# Side-chain swaps in a minibinder against acylphosphatase

The starting design is a 70-residue minibinder against an acylphosphatase from Bacillota. All structures and effects here are computed, with each predicted complex judged at its interface, and none is measured.

Target sequence: MMERYLIKVLGRVQGVGFRYFAQSLAGTYSITGTVKNCEDATVRIEAQGEEKNLNKFLAEIRKGNRFVKVEDIVAKKIPTADNEKSFKIVY

Starting design: MVLEIKSEERNGKVIQTFTILPRDAKSPDDYVILVVSYDPNDPEELEKFTNPEHLQDRGEKLWDEFEKNQ

Predicted structure:
């Protein structure tokens, strides 16, 4: 079942390549949406895909990498978008 | 109220996904998902991430801050 989440990522997540990390994971799990740095030092993601893939996406984001240290993720269900084909970094 | 807990172990850490219905929710679809990870061999982390009252408050607080900073 296709779902869409509005996601806030907290931690050391700006200036460390997080948006490219998220975009790579979205490709792996067939997630479309957007990722944006926010003025409050958090990252905002809208992610759409199959529920099982969204769960894997969130888990991998939470894990982070050598440079990205994620402290918390919160997400809320939002309406799906029609005809979305990519996962884009938004400024 | 914590509606659901999912757990996955990866690289010696537990990744837990909590589905939390805020106390002021107006619909069952107003839930918030909180994803955390912790070291199950660290007693301090274990208590911090397994106390249901703390998790409820944390999810509500983080979501309120998220909405404020939209």
């Amino acid at each position: 079942m296709m779902e869409r989440y509005l996601i806030k990522v907290l931690g050391r997540v700006q200036g460390v390549g997080f948006r490219y990390f998220a975009q790579s994971l979205a490709g792996t799990y067939s997630i479309t949406g957007t990722v944006k740095n926010c003025e409050d030092a958090t990252v905002r993601i809208e992610a759409q895909g199959e529920e099982k893939n969204l769960n894997k996406f969130l888990a991998e984001i939470r894990k982070g990498n050598r440079f990205v240290k994620v402290e918390d993720i919160v997400a809320k269900k939002i309406p799906t978008a029609d005809n979305e084909k990519s996962f884009k970094i938004v400024y | 109220m914590v509606l659901e807990i999912k757990s996955e172990e990866r690289n010696g850490k537990v990744i837990q996904t909590f589905t939390i219905l805020p106390r002021d929710a107006k619909s069952p679809d107003d839930y918030v998902i909180l994803v955390v990870s912790y070291d199950p061999n660290d007693p301090e982390e274990l208590e911090k991430f397994t106390n249901p009252e703390h998790l409820q408050d944390r999810g509500e607080k983080l979501w309120d801050e998220f909405e404020k900073n939209q």

The binder's third strand pairs with a target strand, Ile33 and Val35 forming backbone hydrogen bonds to target Ala75 and Ile73. From the binder's second helix, Leu62, Trp63 and Phe66 cover the target's sheet around Leu6 and Val74, while Arg58 and Glu67 form salt bridges to target Asp72 and Lys76.

Each mutant is compared with the reference, the best design so far.

## 1. Thr17Ile

Thr17Ile gives a predicted gain. On the binder's second strand, threonine has no stable contact, whereas isoleucine rests against Asn55 of a target helix. Binder Val35 also reaches target Leu58, suggesting snugger nonpolar packing. The mutant becomes the reference.

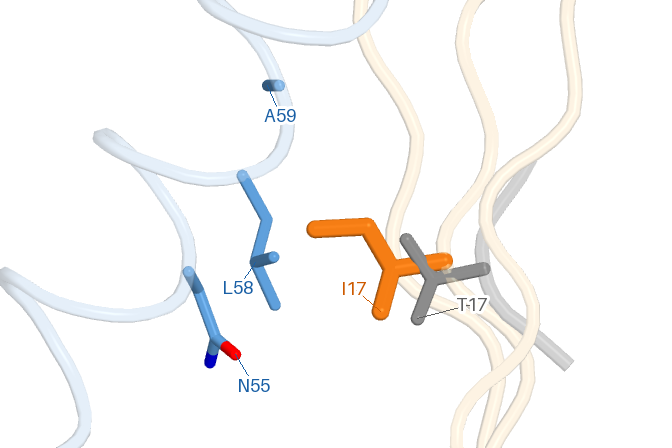
Thr17Ile near target Asn55, Leu58 and Ala59, with the old side chain gray, the new one orange and target residues blue. Each close-up shows one of several predicted models, with close polar atoms joined by dashes; only those that persist from model to model count as bonds in the text.

## 2. Leu34Met + Leu62Phe

The predicted effect of Leu34Met + Leu62Phe is negative. Binder residue 34 still only grazes target Ile73, and Phe62 keeps leucine's contacts with target Asp72 and Val74. Binder Trp63 loses Val74, perhaps crowded by the new ring, but neither swap can be blamed individually.

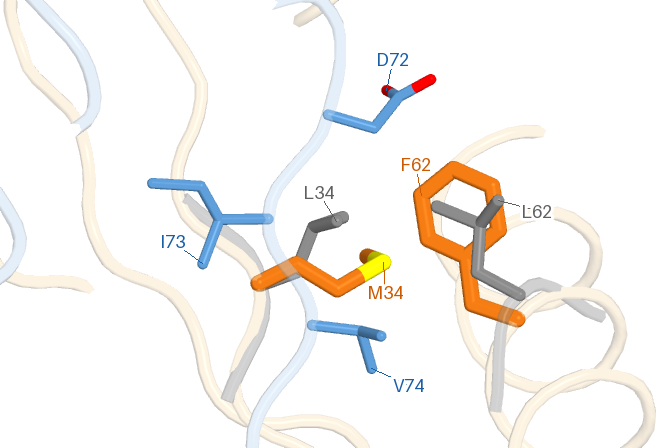
Leu34Met + Leu62Phe with target Asp72, Ile73 and Val74.

## 3. Phe66Ile

Phe66Ile leaves predicted binding essentially unchanged. Isoleucine retains target Leu6 and Lys8 and adds Val74, Ala75 and Lys76, while binder Trp63 loses Val74. Hydrophobic packing seems merely redistributed, and Phe66 stays.

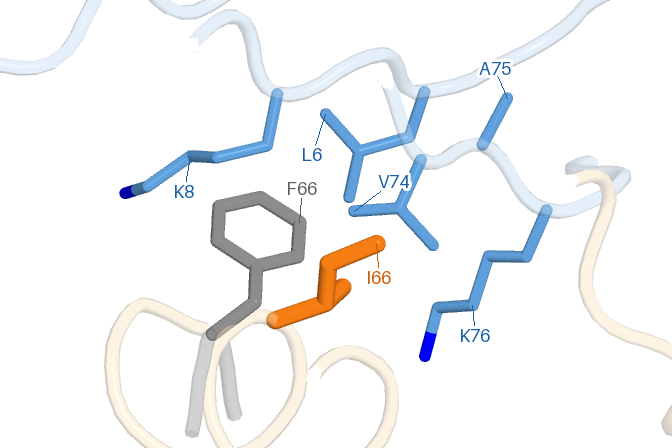
Phe66Ile among target Leu6, Lys8, Val74, Ala75 and Lys76.

## 4. Ile15Thr

With Ile15Thr, predicted binding is improved. This second-strand position keeps target Ala59 and Arg62 but gives up Lys63. A small polar group may suit these charged surroundings, and binder Glu4 also no longer sits near the like-charged target Glu51. The swap is carried forward.

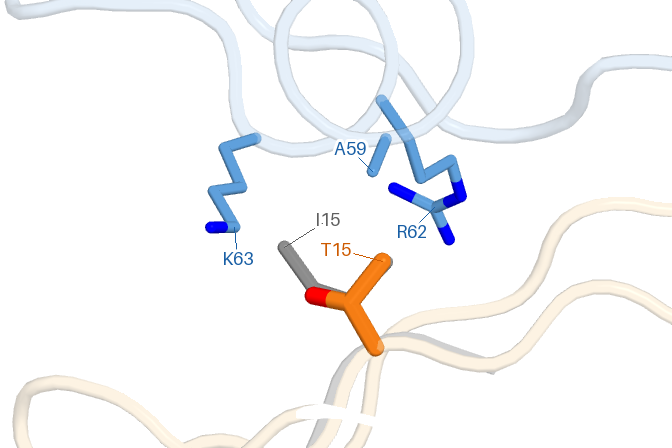
Ile15Thr beside target Ala59, Arg62 and Lys63.

## 5. Ser37Gln

The predicted effect of Ser37Gln is neutral. Both side chains lie against target Arg62 from the binder's third strand, and the longer amide finds no new partner. The reference keeps serine.

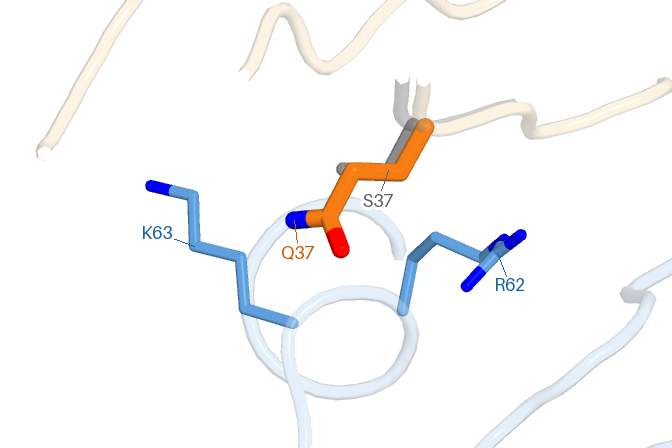
Ser37Gln with target Arg62 and Lys63.

## 6. Val35Asp

Val35Asp brings a large predicted loss. Valine nestles among target Leu58, Arg62 and Ile73, while the mutant cannot be placed reliably on the target. Burying a carboxylate beside the paired strands is probably too costly.

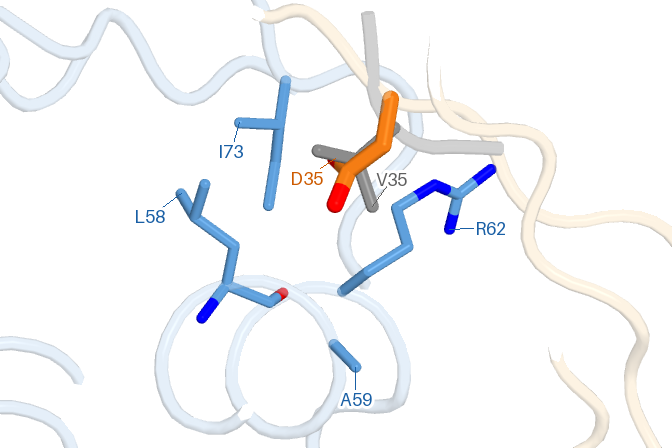
Val35Asp overlaid on the reference pose, with target Leu58, Ala59, Arg62 and Ile73.

## 7. Arg10Glu + Arg58Tyr

Arg10Glu + Arg58Tyr reduces predicted binding. Reversing the charge on the binder's first strand moves its salt bridge from target Glu60 to Lys63, and its repulsion from Lys63 to Glu60. Binder Tyr58 offers target Asp72 a hydrogen bond in place of a salt bridge. That lost charge pair may matter, though this mutant does not separate the swaps.

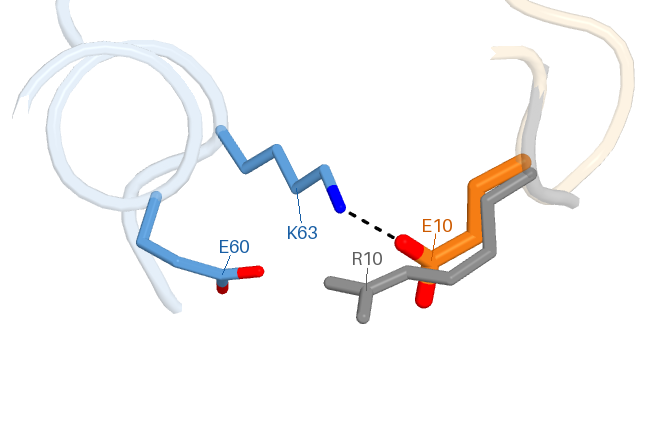
Arg10Glu with target Glu60 and Lys63.

## 8. Val36Gln + Trp63Glu

For Val36Gln + Trp63Glu, the predicted effect is negative. Binder residue 36 only brushes target Arg62 in either form. Glu63 forms a salt bridge to target Lys76 but gives up tryptophan's packing across Val74, Ala75 and Lys76. The missing ring is a plausible cause, although both swaps could contribute.

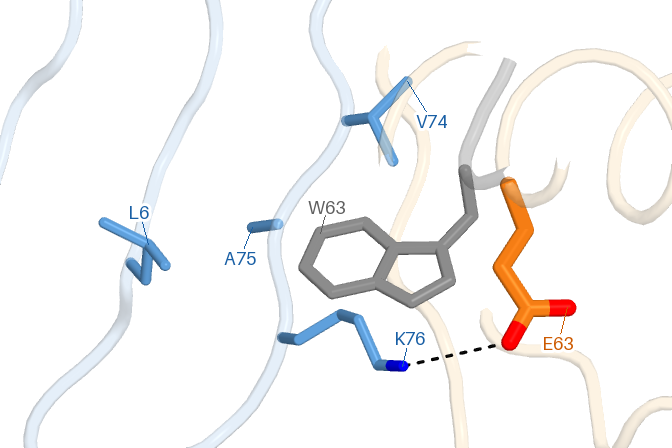
Trp63Glu with target Leu6, Val74, Ala75 and Lys76.

## 9. Leu62Gln

Leu62Gln results in a predicted loss. Glutamine keeps target Val74 but leaves Asp72, and binder Trp63 slips off target Val74 and Ala75. A polar amide is probably a poorer cover for valine than leucine is.

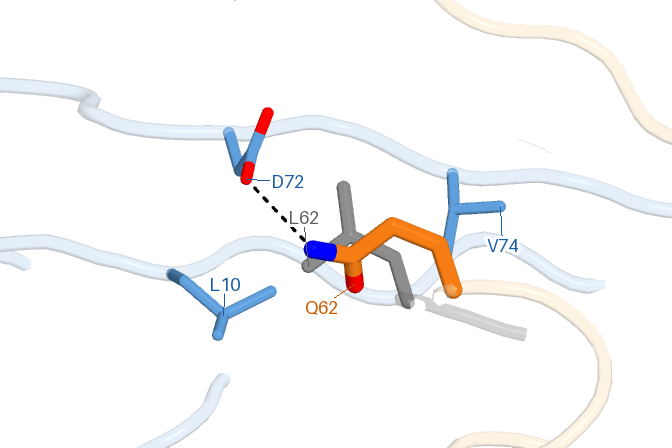
Leu62Gln near target Leu10, Asp72 and Val74.

## 10. Leu62Val

Predicted binding is about the same with Leu62Val, so leucine stays. Valine also keeps target Val74 and leaves Asp72, which suggests that glutamine's problem is polarity. Binder Trp63 loses packing here too, possibly offset by a new salt bridge from binder Asp29 to target Lys77.

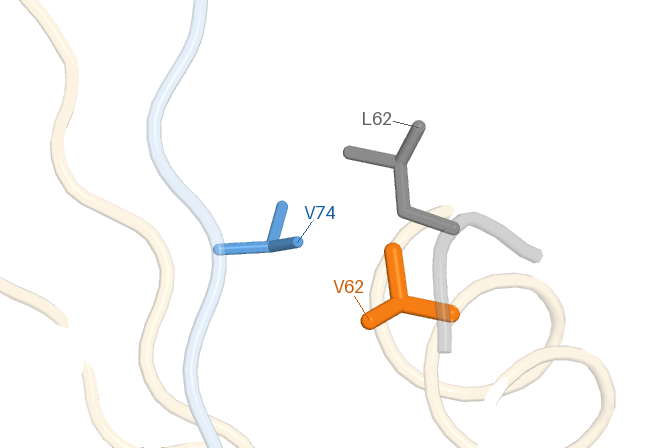
Leu62Val beside target Val74, with the old binder overlaid on the new pose.

## 11. Trp63Gln

Trp63Gln has a negative predicted effect. Tryptophan spans target Val74, Ala75 and Lys76, whereas glutamine hardly reaches Lys76. Binder Phe66 picks up Val74 and Lys76, apparently without making up for the broad indole ring.

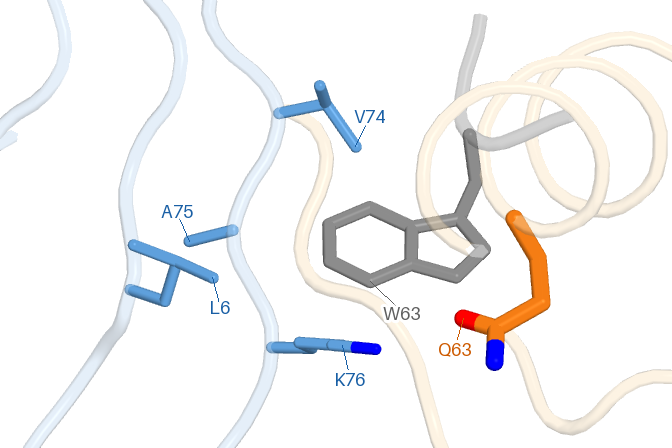
Trp63Gln with target Leu6, Val74, Ala75 and Lys76.

## 12. Glu65Leu

With Glu65Leu, predicted binding is reduced. On the binder's second helix, glutamate skims target Lys8, while leucine settles against target Leu10. Despite this and other new contacts, binder Trp63 loses target Val74 and Ala75, and binder Thr15 loses target Arg62. Those losses may outweigh the additions.

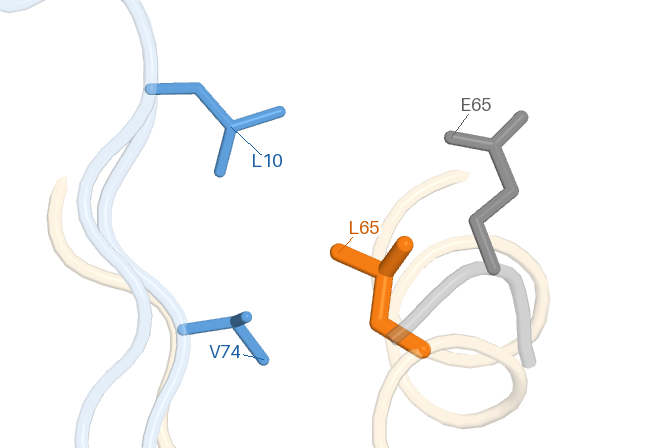
Glu65Leu near target Leu10 and Val74.

## 13. Phe66Asn

Phe66Asn produces a predicted loss. Asparagine holds on to target Lys8 but not Leu6. Since the tolerated isoleucine keeps both, nonpolar cover for Leu6 seems to matter more than an aromatic ring.

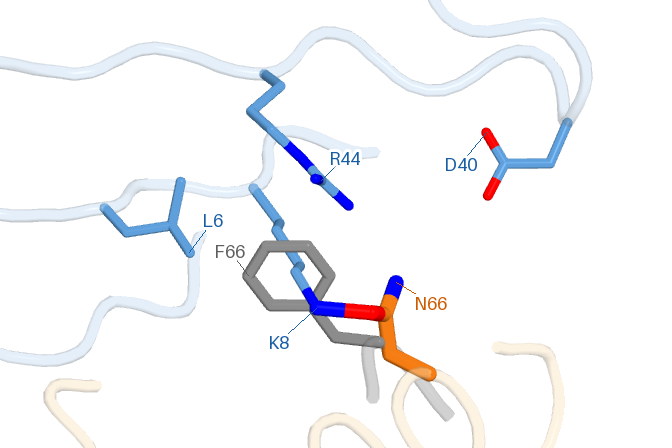
Phe66Asn among target Leu6, Lys8, Asp40 and Arg44.

## 14. Arg10Glu + Ser37Gln

The predicted effect of Arg10Glu + Ser37Gln is positive. Binder Glu10 gives up arginine's salt bridge with target Glu60 but turns repulsion from target Lys63 into a salt bridge. Binder residue 37 still leans on target Arg62. Ser37Gln alone is neutral, so the charge reversal probably drives the gain, at least alongside glutamine. Both swaps enter the reference.

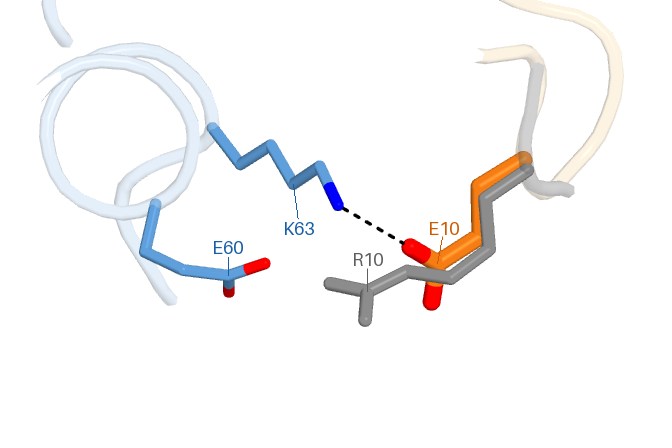
Arg10Glu beside target Glu60 and Lys63.

## 15. Ile33Val + Val35Tyr

Ile33Val + Val35Tyr sharply reduces predicted binding. In the reference, Ile33 sits on target Tyr5 and Ala75, and Val35 on target Leu58, Arg62 and Ile73. The mutant yields no trustworthy bound structure. Tyrosine may be too bulky, though trimming Ile33 could also contribute.

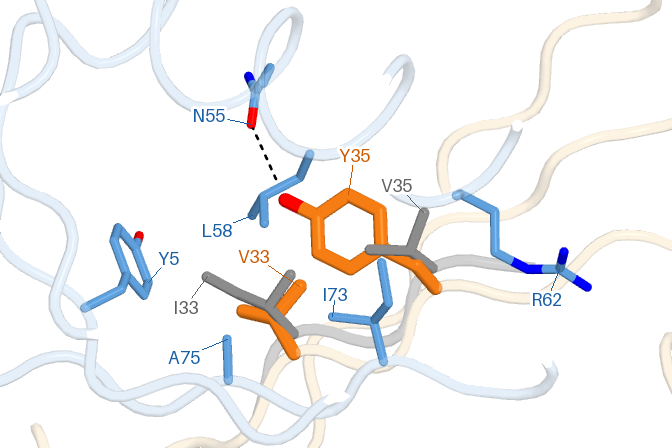
Ile33Val + Val35Tyr with target Tyr5, Leu58, Arg62, Ile73 and Ala75.

## 16. Tyr31Val

Tyr31Val makes no appreciable difference to predicted binding. In this binder loop, tyrosine lightly touches target Lys76 and Lys77, and valine packs against Lys77. Binder Asp30 gains a salt bridge to Lys76 while binder Glu4 approaches target Glu51, changes that may cancel. Tyr31 stays.

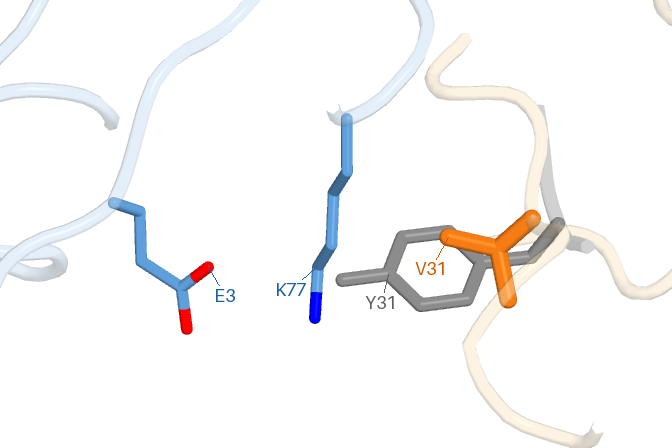
Tyr31Val near target Glu3 and Lys77.

## 17. Val35Phe

The predicted effect of Val35Phe is strongly negative. Valine's fit among target Leu58, Arg62 and Ile73 gives way to a complex that cannot be modelled with confidence. Hydrophobicity alone appears insufficient, as a large ring probably keeps the strands from pairing.

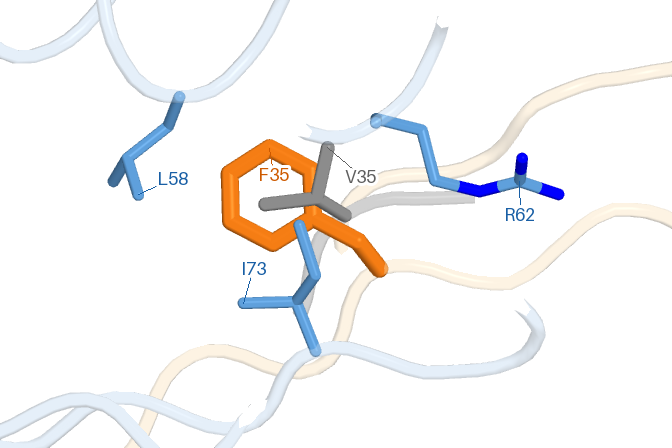
Val35Phe with target Leu58, Arg62 and Ile73.

## 18. Phe18Val

Phe18Val yields a predicted gain. Neither side chain at this second-strand position contacts the target consistently. Elsewhere, binder Asp30 gains a salt bridge to target Lys76 and the binder's first strand sheds some packing, so the contacts do not clearly explain the result. The swap is kept.

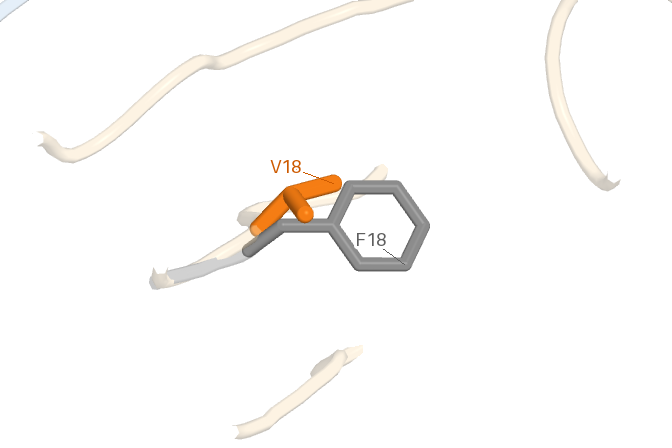
Phe18Val, with no target residue close enough to draw.

## 19. Trp63Asp

Predicted binding is reduced by Trp63Asp. Tryptophan covers target Leu6, Val74, Ala75 and Lys76. Aspartate keeps only Lys76, forming a salt bridge as binder Asp30 loses its own. A charge pair seems a poor substitute for broad packing.

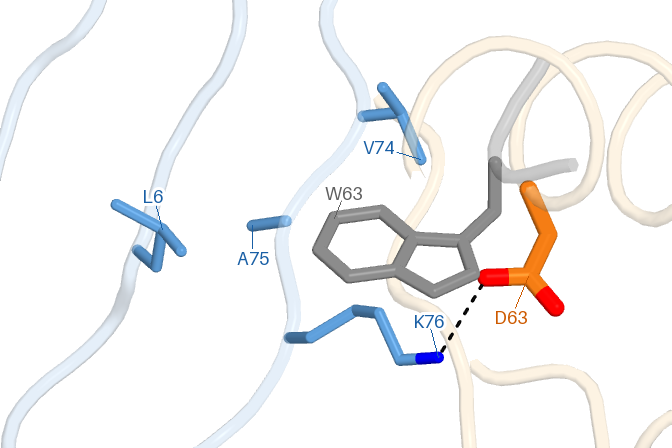
Trp63Asp with target Leu6, Val74, Ala75 and Lys76.

## The best design and what the target favors

The best design carries Arg10Glu + Ile15Thr + Thr17Ile + Phe18Val + Ser37Gln. It shows a large predicted gain over the start, with a confidently modelled interface.

Final sequence: MVLEIKSEEENGKVTQIVTILPRDAKSPDDYVILVVQYDPNDPEELEKFTNPEHLQDRGEKLWDEFEKNQ

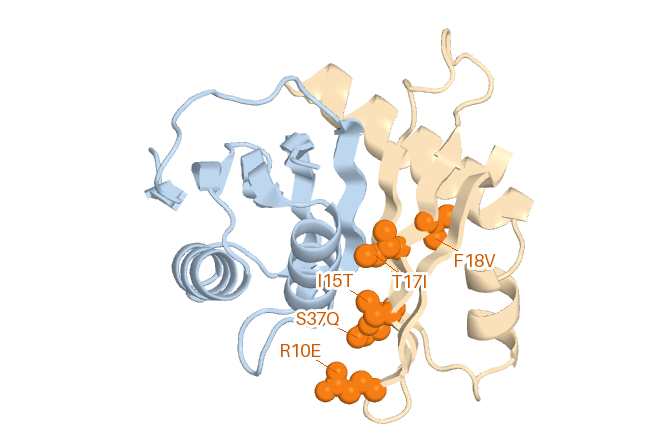
The final complex, with the target pale blue, the binder pale orange and side chains that differ from the start as orange spheres.

The predictions favor a binder strand that pairs with target Ile73 and Ala75 through Val35 and Ile33. Position 35 appears the most demanding and is best kept small and nonpolar, since every mutant with a charge or ring there suffers a large predicted loss.

Over the target's sheet, they favor a hydrophobic helix face: tryptophan at binder position 63, leucine or valine at 62, and phenylalanine or isoleucine at 66. Polar replacements there are best avoided, even when they add a salt bridge. The best design also retains Glu65, and Arg58 opposite target Asp72.

Along the target's helix, the predictions favor binder Ile17 against Asn55, the smaller, polar binder Thr15 by Ala59 and Arg62, and probably an acidic residue at binder position 10 facing Lys63. Valine is preferred at binder position 18, although it has no steady contact of its own.